# Minibinder variants against the major pollen allergen Bet v 1-A

Target, Bet v 1-A: MGVFNYETETTSVIPAARLFKAFILDGDNLFPKVAPQAISSVENIEGNGGPGTIKKISFPEGFPFKYVKDRVDEVDHTNFKYNYSVIEGGPIGDTLEKISNEIKIVATPDGGSILKISNKYHTKGDHEVKAEQVKASKEMGETLLRAVESYLLAHSDAYN

Starting binder: EEEEMKEIFKKLAKILRKKAKEEGNPDSILLKKTDGYAAIVKFFKALFKSYFNIEVLAEETPDGDILVKFSDDDVTHFLKPIN

Predicted starting complex, target first:
């Protein structure tokens, strides 16, 4: 049983508070709207958005996975922190027990933001994590970020 | 499934070709690393490689940009099996 941690940082021209509102708090609505080629739907199975909420994210037909279920673990509106875990579907099963994810959005002096992201892969037995799997997950997150960013740039009155 | 995912990628490739024509260069498009389409192409590159052992023939630069070149409307030439 192992835990493999991957950390990354990425930047955005969008102010931290505005990005947290759109990308984190309203991602369920935005992701299928702005990135339908990556996410088909987001469905609230349990809860109201706080810790313990279960969301089902469905992928376009033909993807190697049909869906994942995420559990919201923490929402910190003051520090722009959002923690969630992938607990079912996707790669979860024989080799992976769960993926724990932490996102913190930090304001930068130039008016934009930095997203600090940590992904912890909890493996079953002596299984390892494939590099291409980690890269695919990273690029999915980047796809969603850039789609939301483009939406926000085109809609200056949204999520302020 | 592999064939369905190829169809999704073909639709993406057609969108990118339309963008390239609109920008005045029907033969290629350079997607900046902060462009959402660059992230989407890289996402598909990683997915095809990880789950289907297929290389997506779109060139990632050292700066993280991605160059897509088009040929004669055959969008399937982007997908090369790795053996």
């Amino acid at each position: 049983m192992g835990v493999f941690n991957y950390e990354t940082e990425t930047t955005s021209v969008i102010p931290a508070a505005r990005l947290f509102k759109a990308f984190i708090l309203d991602g369920d609505n935005l992701f299928p709207k702005v990135a339908p080629q990556a996410i088909s739907s987001v469905e609230n199975i349990e809860g109201n958005g706080g810790p313990g909420t279960i969301k089902k994210i469905s992928f376009p037909e033909g993807f190697p996975f049909k869906y994942v279920k995420d559990r919201v673990d923490e929402v910190d509106h003051t520090n722009f922190k959002y923690n969630y875990s992938v607990i079912e579907g996707g790669p979860i099963g024989d080799t992976l027990e769960k993926i724990s994810n932490e996102i913190k959005i930090v304001a930068t002096p130039d008016g934009g933001s930095i997203l600090k992201i940590s992904n912890k892969y909890h493996t079953k037995g002596d299984h390892e994590v494939k590099a291409e799997q980690v890269k695919a997950s990273k690029e999915m997150g980047e796809t969603l970020l850039r789609a939301v960013e483009s939406y926000l740039l085109a809609h200056s009155d949204a999520y302020n | 499934e592999e064939e369905e995912m190829k169809e999704i990628f073909k639709k993406l490739a057609k969108i990118l070709r339309k963008k390239a024509k609109e920008e005045g260069n029907p033969d290629s498009i350079l997607l900046k690393k902060t462009d959402g389409y660059a992230a989407i192409v890289k996402f598909f590159k990683a997915l095809f490689k990880s789950y289907f052992n297929i290389e997506v023939l779109a060139e990632e630069t050292p700066d993280g940009d991605i160059l897509v070149k088009f040929s004669d409307d055959d969008v399937t030439h982007f997908l090369k099996p790795i053996n």

Every structure here is computed, and every effect on binding is a prediction drawn from the modelled interface rather than a measurement.

## Variant 1

Q: In the starting binder, the first incumbent, Phe43 of helix 2 rests against target Phe63, Glu139 and Met140. Is the p.Phe43Met variant predicted to bind worse?

A: No, far better, and it becomes the incumbent. Met43 keeps target Glu139 and Met140 and trades Phe63 for Ala38, while binder Leu47 exchanges target Pro64 for Ala136. A flexible nonpolar chain probably fits this spot more easily than a rigid ring.

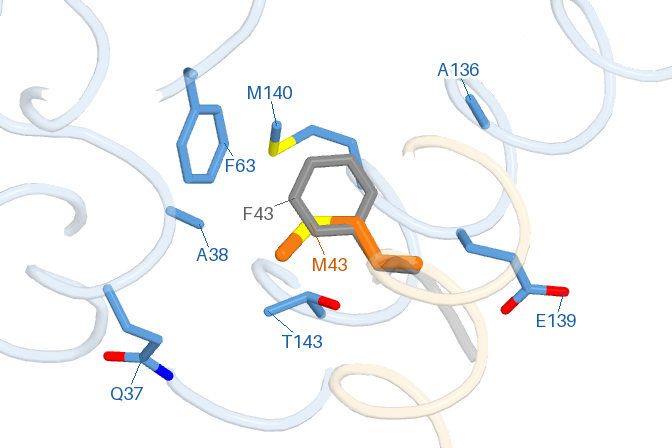
The p.Phe43Met replacement, with the old side chain gray, the new one orange and target residues, including Ala38, Phe63, Glu139 and Met140, blue. These views use one predicted model apiece and draw its polar contacts as dashes; the discussion ignores those that don't recur across predictions.

## Variant 2

Q: Binder loop residue Glu1 grazes target Gly62, Phe63 and Pro64, while Thr34, also in a loop, lies against target Arg146. How does p.Glu1Gln with p.Thr34Trp rate: helps, hurts or neutral?

A: It hurts predicted binding badly, so the incumbent stays. Gln1 settles on target Pro64, but Trp34 only brushes Arg146 and Glu149. The bulky ring may fit poorly where threonine sat, though neither replacement is tested alone.

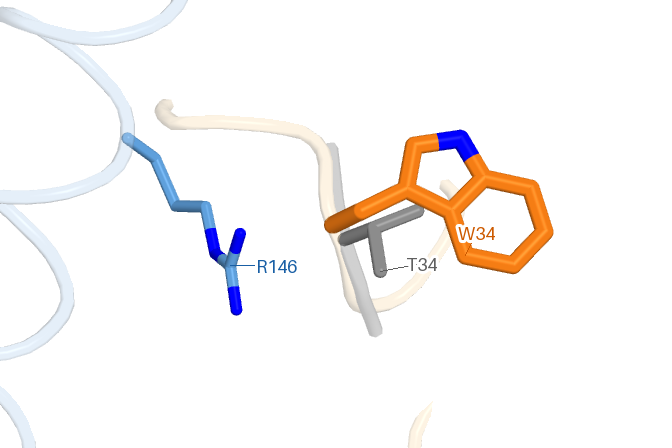
The p.Thr34Trp replacement beside target Arg146.

## Variant 3

Q: Binder Met5 in helix 1 skims target Gly62, Phe63 and Pro64, and Tyr51 in helix 2 leans on target Pro64 and Phe65. Any predicted binding benefit from p.Met5Thr with p.Tyr51Ser?

A: None. The pair is a large liability and is dropped. The binder cannot be placed reliably, leaving no new contacts to interpret. Losing tyrosine's broad contact with two nonpolar rings is a plausible cause, but Thr5 may contribute.

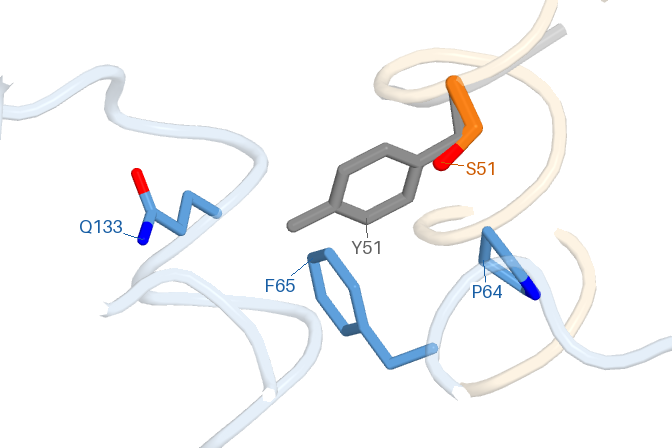
The p.Tyr51Ser replacement with target Pro64, Phe65 and Gln133.

## Variant 4

Q: On binder helix 2, Lys42 touches target Glu139, and Tyr51 covers target Pro64 and Phe65. Is the variant with p.Lys42Arg and p.Tyr51Glu predicted to bind worse than the incumbent?

A: Yes, far worse, and neither is kept. The binder sits differently, with Arg42 forming a salt bridge to target Glu139 and Glu51 finding no lasting partner. A charged carboxylate probably suits the nonpolar patch poorly.

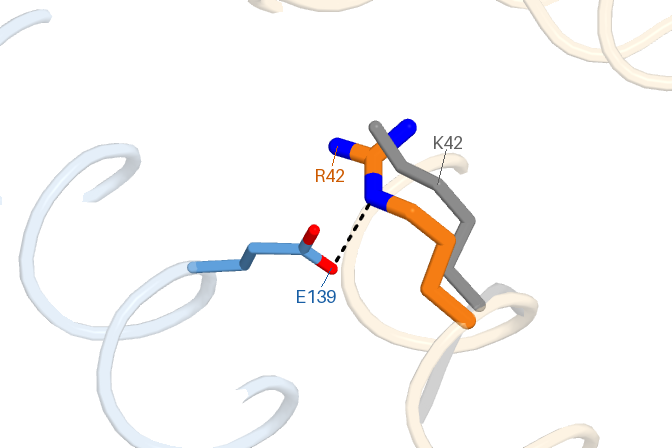
The p.Lys42Arg replacement near target Glu139, with the old binder overlaid on the new pose.

## Variant 5

Q: Binder Phe52 in helix 2 sits against target Pro64. Does p.Phe52Tyr help, hurt or make no difference?

A: It is predicted to be neutral, so Phe52 stays. Tyr52 retains target Pro64 and adds a hydrogen bond to the Gly62 backbone. That bond may only repay the cost of taking the hydroxyl out of water.

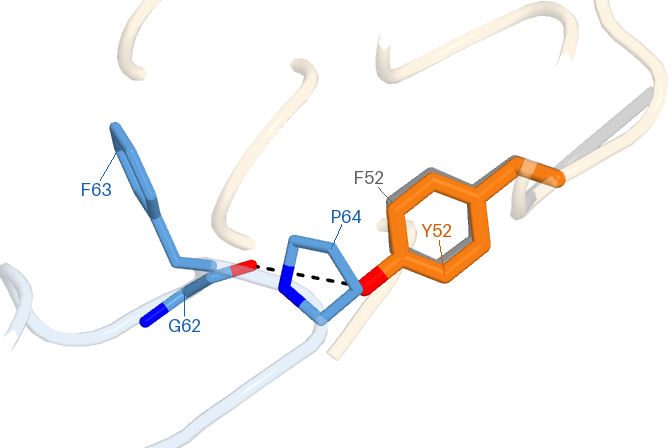
The p.Phe52Tyr replacement with target Gly62, Phe63 and Pro64.

## Variant 6

Q: In binder helix 2, Gly36 hardly reaches target Arg146, and Ser50 meets target Glu132. Any binding benefit from p.Gly36Pro with p.Ser50Ala?

A: Yes, a predicted benefit, and both join the incumbent. Pro36 nestles against target Arg146 and Ser150, while Ala50 keeps Glu132. Binder Ala39 also gains target Arg146, and binder Met5 gains target Gly62 and Phe63. Proline offers more contact surface and alanine favors a helix, so either or both could be responsible.

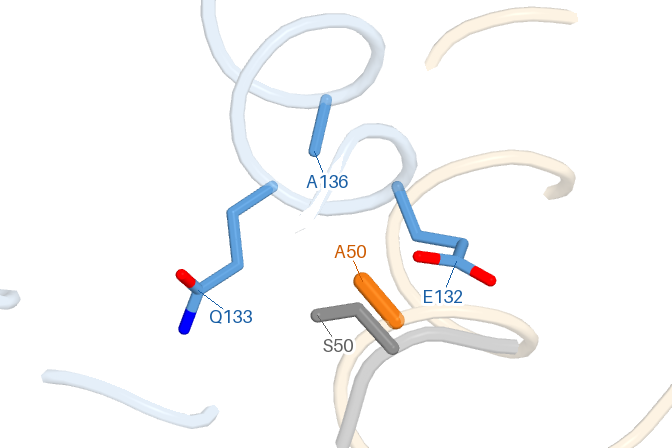
The p.Ser50Ala replacement with target Glu132, Gln133 and Ala136.

## Variant 7

Q: Binder Pro36 contacts target Arg146 and Ser150, and Ile40, a turn along helix 2, contacts target Gln37. Is the variant with p.Pro36Leu and p.Ile40Gln expected to bind worse than the incumbent?

A: No, they are comparable, and the incumbent remains. Leu36 lies on target Thr143, Arg146 and Ala147, and Gln40 adds a hydrogen bond to Gln37. The new contacts seem to be an even trade for the old.

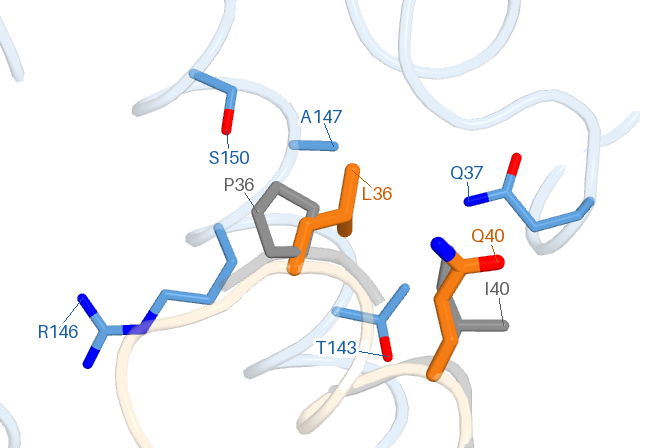
The p.Pro36Leu and p.Ile40Gln replacements with target Gln37, Thr143, Arg146, Ala147 and Ser150.

## Variant 8

Q: In binder helix 2, Ala39 fits against target Glu142, Thr143 and Arg146, its backbone hydrogen-bonded to Thr143. Binder Ala46 meets target Lys135 and Ala136. How does p.Ala39Gly with p.Ala46Ile rate: helps, hurts or neutral?

A: It hurts predicted binding greatly and is discarded. Gly39 keeps only the hydrogen bond. Ile46 adds target Glu139, which binder Met43 loses. Glycine removes a well-placed methyl group and may loosen the helix, while branched isoleucine may crowd its neighbours, but their shares cannot be separated.

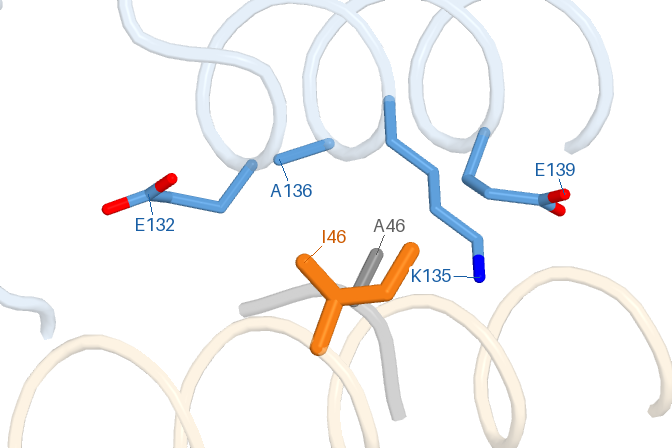
The p.Ala46Ile replacement with target Glu132, Lys135, Ala136 and Glu139.

## Variant 9

Q: Binder Lys42 in helix 2 lies along target Glu139. Any predicted binding benefit from p.Lys42Arg alone?

A: No benefit, no harm, so Lys42 stays. Arg42 forms a salt bridge with target Glu139, while one between binder Glu60 and target Lys135 disappears, perhaps cancelling the gain. This result points to Glu51 as the likely problem in variant 4.

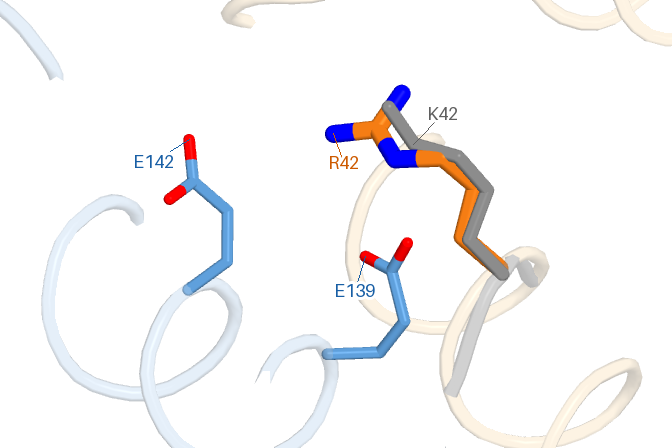
The p.Lys42Arg replacement with target Glu139 and Glu142.

## Variant 10

Q: On binder helix 2, Phe44 touches target Phe63, and Ala46 faces target Lys135 and Ala136. Is the variant with p.Phe44Trp and p.Ala46Leu predicted to bind worse than the incumbent?

A: Yes, much worse, and it is set aside. Trp44 keeps target Phe63 and Leu46 adds Glu132, but the binder shifts and its Pro36 loses target Arg146. New salt bridges from binder Lys42 and Lys49 to target Glu139 and Glu132 do not compensate. The tryptophan, or the combined bulk, may unseat the helix.

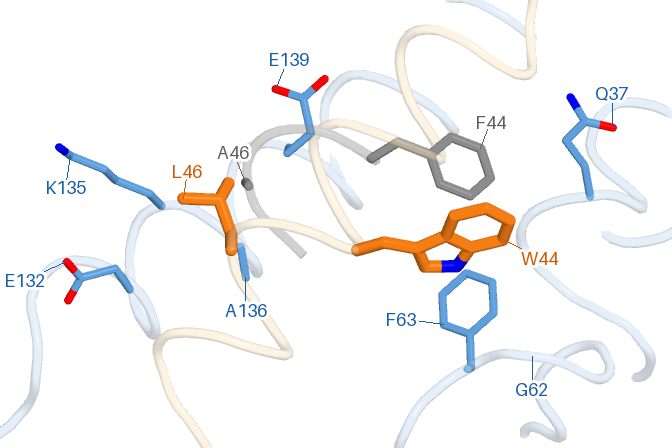
The p.Ala46Leu and p.Phe44Trp replacements with target residues including Phe63, Glu132, Lys135 and Ala136.

## Variant 11

Q: Binder helix 2 places Lys42 on target Glu139 and Tyr51 on target Pro64, Phe65 and Gln133. Is p.Lys42Arg with p.Tyr51Leu helpful, harmful or neutral?

A: Harmful to predicted binding, so the incumbent holds. Arg42 again pairs with target Glu139, but Leu51 reaches only Pro64. Since Arg42 alone is neutral, leucine is the likely cause: it is nonpolar but apparently cannot span the patch as tyrosine does.

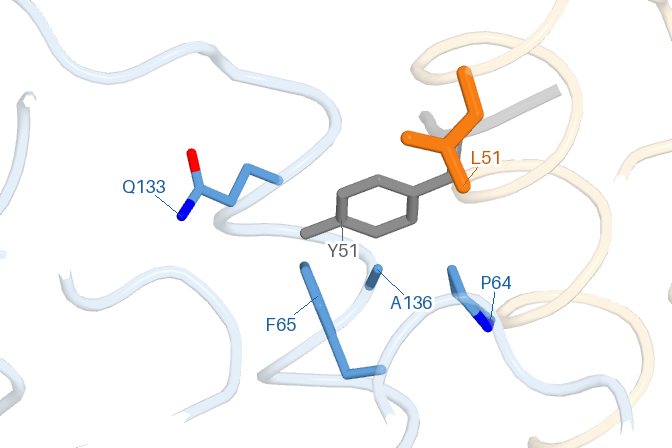
The p.Tyr51Leu replacement with target Pro64, Phe65, Gln133 and Ala136.

## Variant 12

Q: In binder helix 1, Glu4 touches target Gly62 and hydrogen-bonds to its backbone, close to the like-charged target Glu61. Binder Ile8 just grazes that glutamate. Any binding benefit from p.Glu4Gln with p.Ile8Asn?

A: Yes, a predicted benefit, and both are carried forward. Gln4 rests on target Glu61 and Gly62, and Asn8 hydrogen-bonds to the Glu61 backbone. Target Phe63 now meets binder Met43 and loses binder Phe44. Relief of charge repulsion and the new hydrogen bond are both plausible reasons, and neither is isolated.

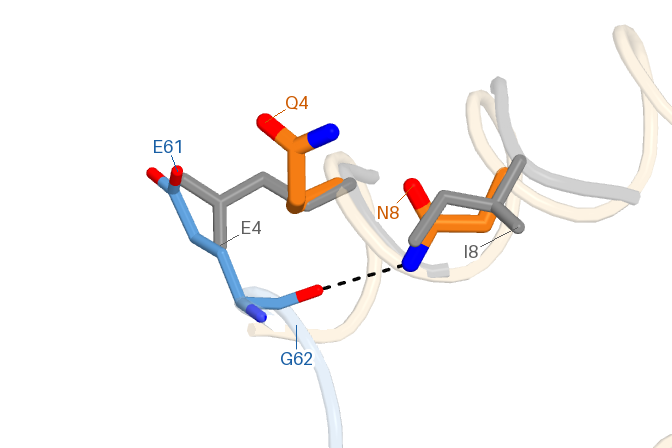
The p.Glu4Gln and p.Ile8Asn replacements with target Glu61 and Gly62.

## Variant 13

Q: The binder's terminal Glu1 touches target Pro64, and Ala46 in helix 2 touches target Lys135, Ala136 and Glu139. Is the variant with p.Glu1Met and p.Ala46Leu modelled to bind worse than the incumbent?

A: No, they are comparable, and neither replacement is adopted. Met1 has no persistent contact, and Leu46 trades target Glu139 for Glu132. The binder shifts, its Lys11 and Leu12 taking over target Glu61 and Gly62 from Gln4. Leucine thus seems tolerable here, which casts more suspicion on Trp44 in variant 10.

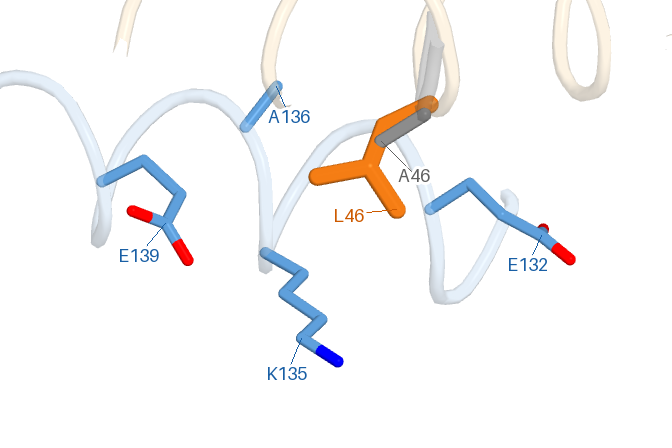
The p.Ala46Leu replacement with target Glu132, Lys135, Ala136 and Glu139, the old binder overlaid on the new pose.

## Variant 14

Q: In binder helix 2, Met43 nests among target Ala38, Phe63, Glu139, Met140 and Thr143, and Phe52 meets target Pro64. How does p.Met43Asn with p.Phe52Ile rate: helps, hurts or neutral?

A: It hurts predicted binding severely and is rejected. No trustworthy arrangement of the complex emerges. Short, polar asparagine probably cannot fill methionine's largely nonpolar site, although losing the ring at binder position 52 may matter too.

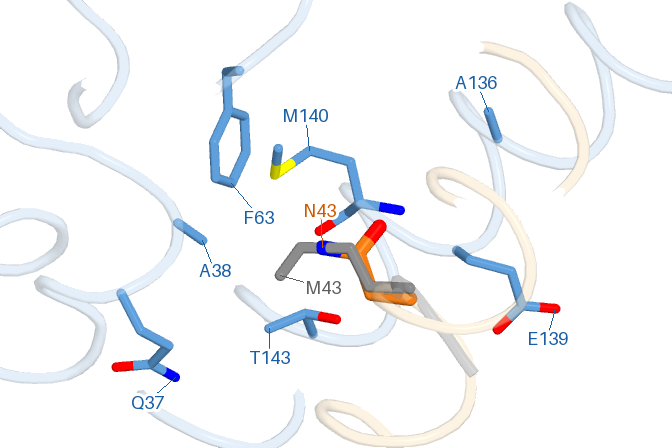
The p.Met43Asn replacement with target residues including Ala38, Phe63, Glu139, Met140 and Thr143.

## Variant 15

Q: Binder Gln4 in helix 1 lies against target Glu61 and Gly62. Any predicted binding benefit from p.Gln4Lys?

A: No benefit, no harm, and Gln4 stays. Lys4 makes the same contacts without forming a salt bridge to target Glu61. With the repulsion already gone, a positive charge appears to add little.

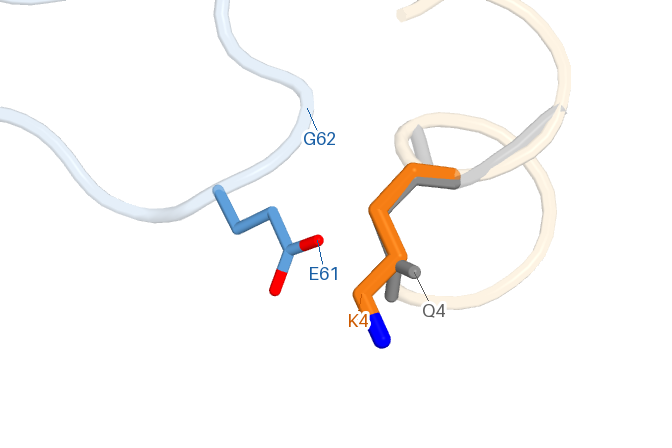
The p.Gln4Lys replacement with target Glu61 and Gly62.

## Variant 16

Q: Binder Met5 in helix 1 rests on target Gly62 and Phe63. Is the p.Met5Gln variant predicted to bind worse than the incumbent?

A: No, they are about equal, and Met5 is retained. Gln5 touches the same target residues, suggesting that side-chain length matters more here than strictly nonpolar character.

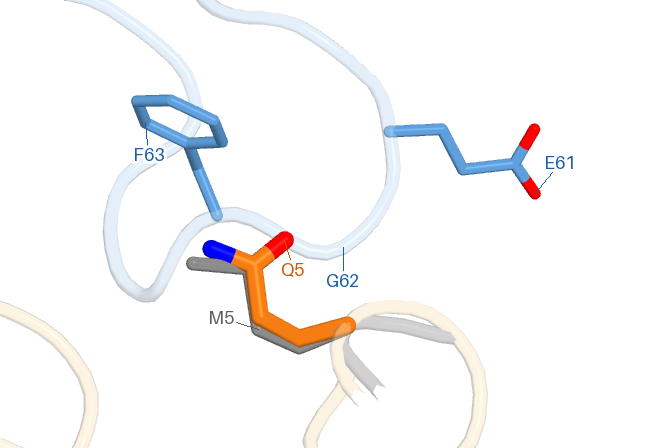
The p.Met5Gln replacement with target Glu61, Gly62 and Phe63.

## Variant 17

Q: Glu1 at the binder's tip meets target Pro64, and Tyr51 in helix 2 spans target Pro64, Phe65 and Gln133. Does p.Glu1Asn with p.Tyr51Met help, hurt or make no difference?

A: It hurts computed binding, leaving the incumbent in place. Asn1 forms a backbone-to-backbone hydrogen bond with target Gly62. Met51 keeps only target Pro64, which binder Phe52 loses. The resemblance to Leu51 suggests that the missing aromatic ring is responsible, though Asn1 cannot be cleared.

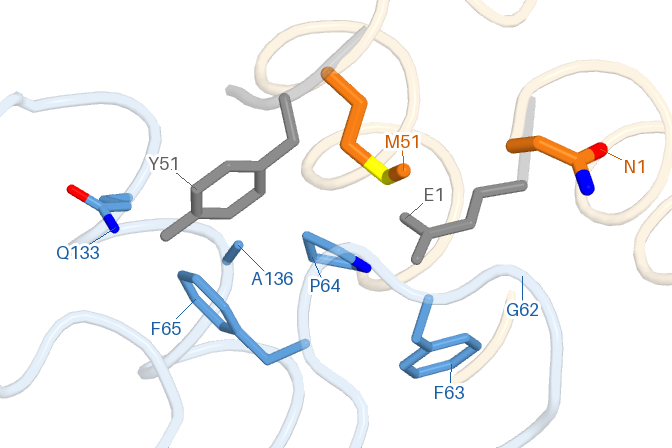
The p.Tyr51Met and p.Glu1Asn replacements with target residues including Gly62, Pro64, Phe65 and Gln133.

## Variant 18

Q: Binder Met5 in helix 1 contacts target Gly62 and Phe63, while binder Glu60 in strand 3 has no consistent target partner. Any predicted binding benefit from p.Met5Thr with p.Glu60Asp?

A: None. The pair is a liability and is not kept. Thr5 hydrogen-bonds to the target Gly62 backbone but gives up methionine's packing, and Asp60 remains unengaged. Short, branched threonine is the likelier cause, though an indirect effect of Asp60 is possible.

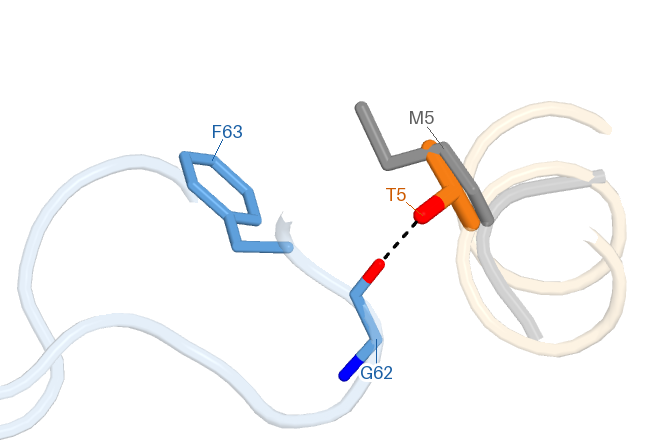
The p.Met5Thr replacement with target Gly62 and Phe63.

## The final design

The best design overall is variant 12, predicted to bind far better than the start. It carries p.Glu4Gln, p.Ile8Asn, p.Gly36Pro, p.Phe43Met and p.Ser50Ala.

Final binder: EEEQMKENFKKLAKILRKKAKEEGNPDSILLKKTDPYAAIVKMFKALFKAYFNIEVLAEETPDGDILVKFSDDDVTHFLKPIN

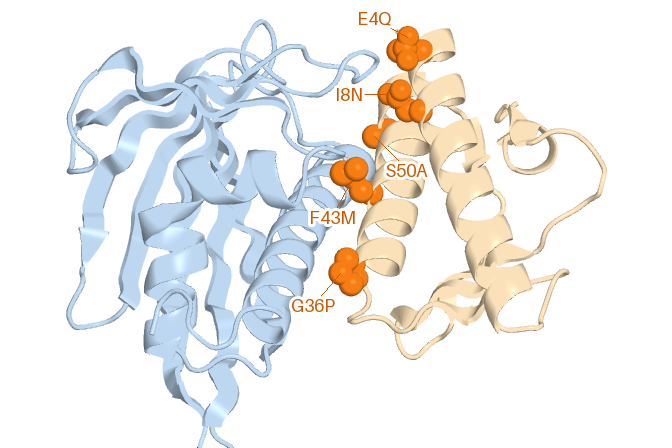
The whole final complex, with the target pale blue, the binder pale orange and side chains that differ from the start as orange spheres.

## What the predictions favor

Binder helix 2 carries most of the confidently modelled interface, lying along the target's helical stretch from Glu132 to Ser150 and reaching its Phe63–Phe65 loop segment. At binder position 43, the predictions favor flexible, nonpolar methionine, the only replacement to give a gain when tested alone. At 51 they favor tyrosine's broad ring: every variant lacking it fares worse, though each also carries a second replacement.

Paired replacements suggest compact residues elsewhere on this helix: proline at 36 and alanine at 39, 46 and 50, with leucine tolerated at 36 and, in one setting, 46. On binder helix 1, facing target Glu61 to Phe63, the predictions favor glutamine or lysine at 4, methionine or glutamine at 5, and hydrogen-bonding asparagine at 8.

They argue against an acidic binder residue beside target Glu61 and, with less certainty about individual blame, against Thr5, Trp34, Gly39, Asn43, Trp44 and Ile46 in the binder. An added salt bridge at 42 or hydrogen bond at 52 brings no predicted gain alone, so preserving close packing comes first.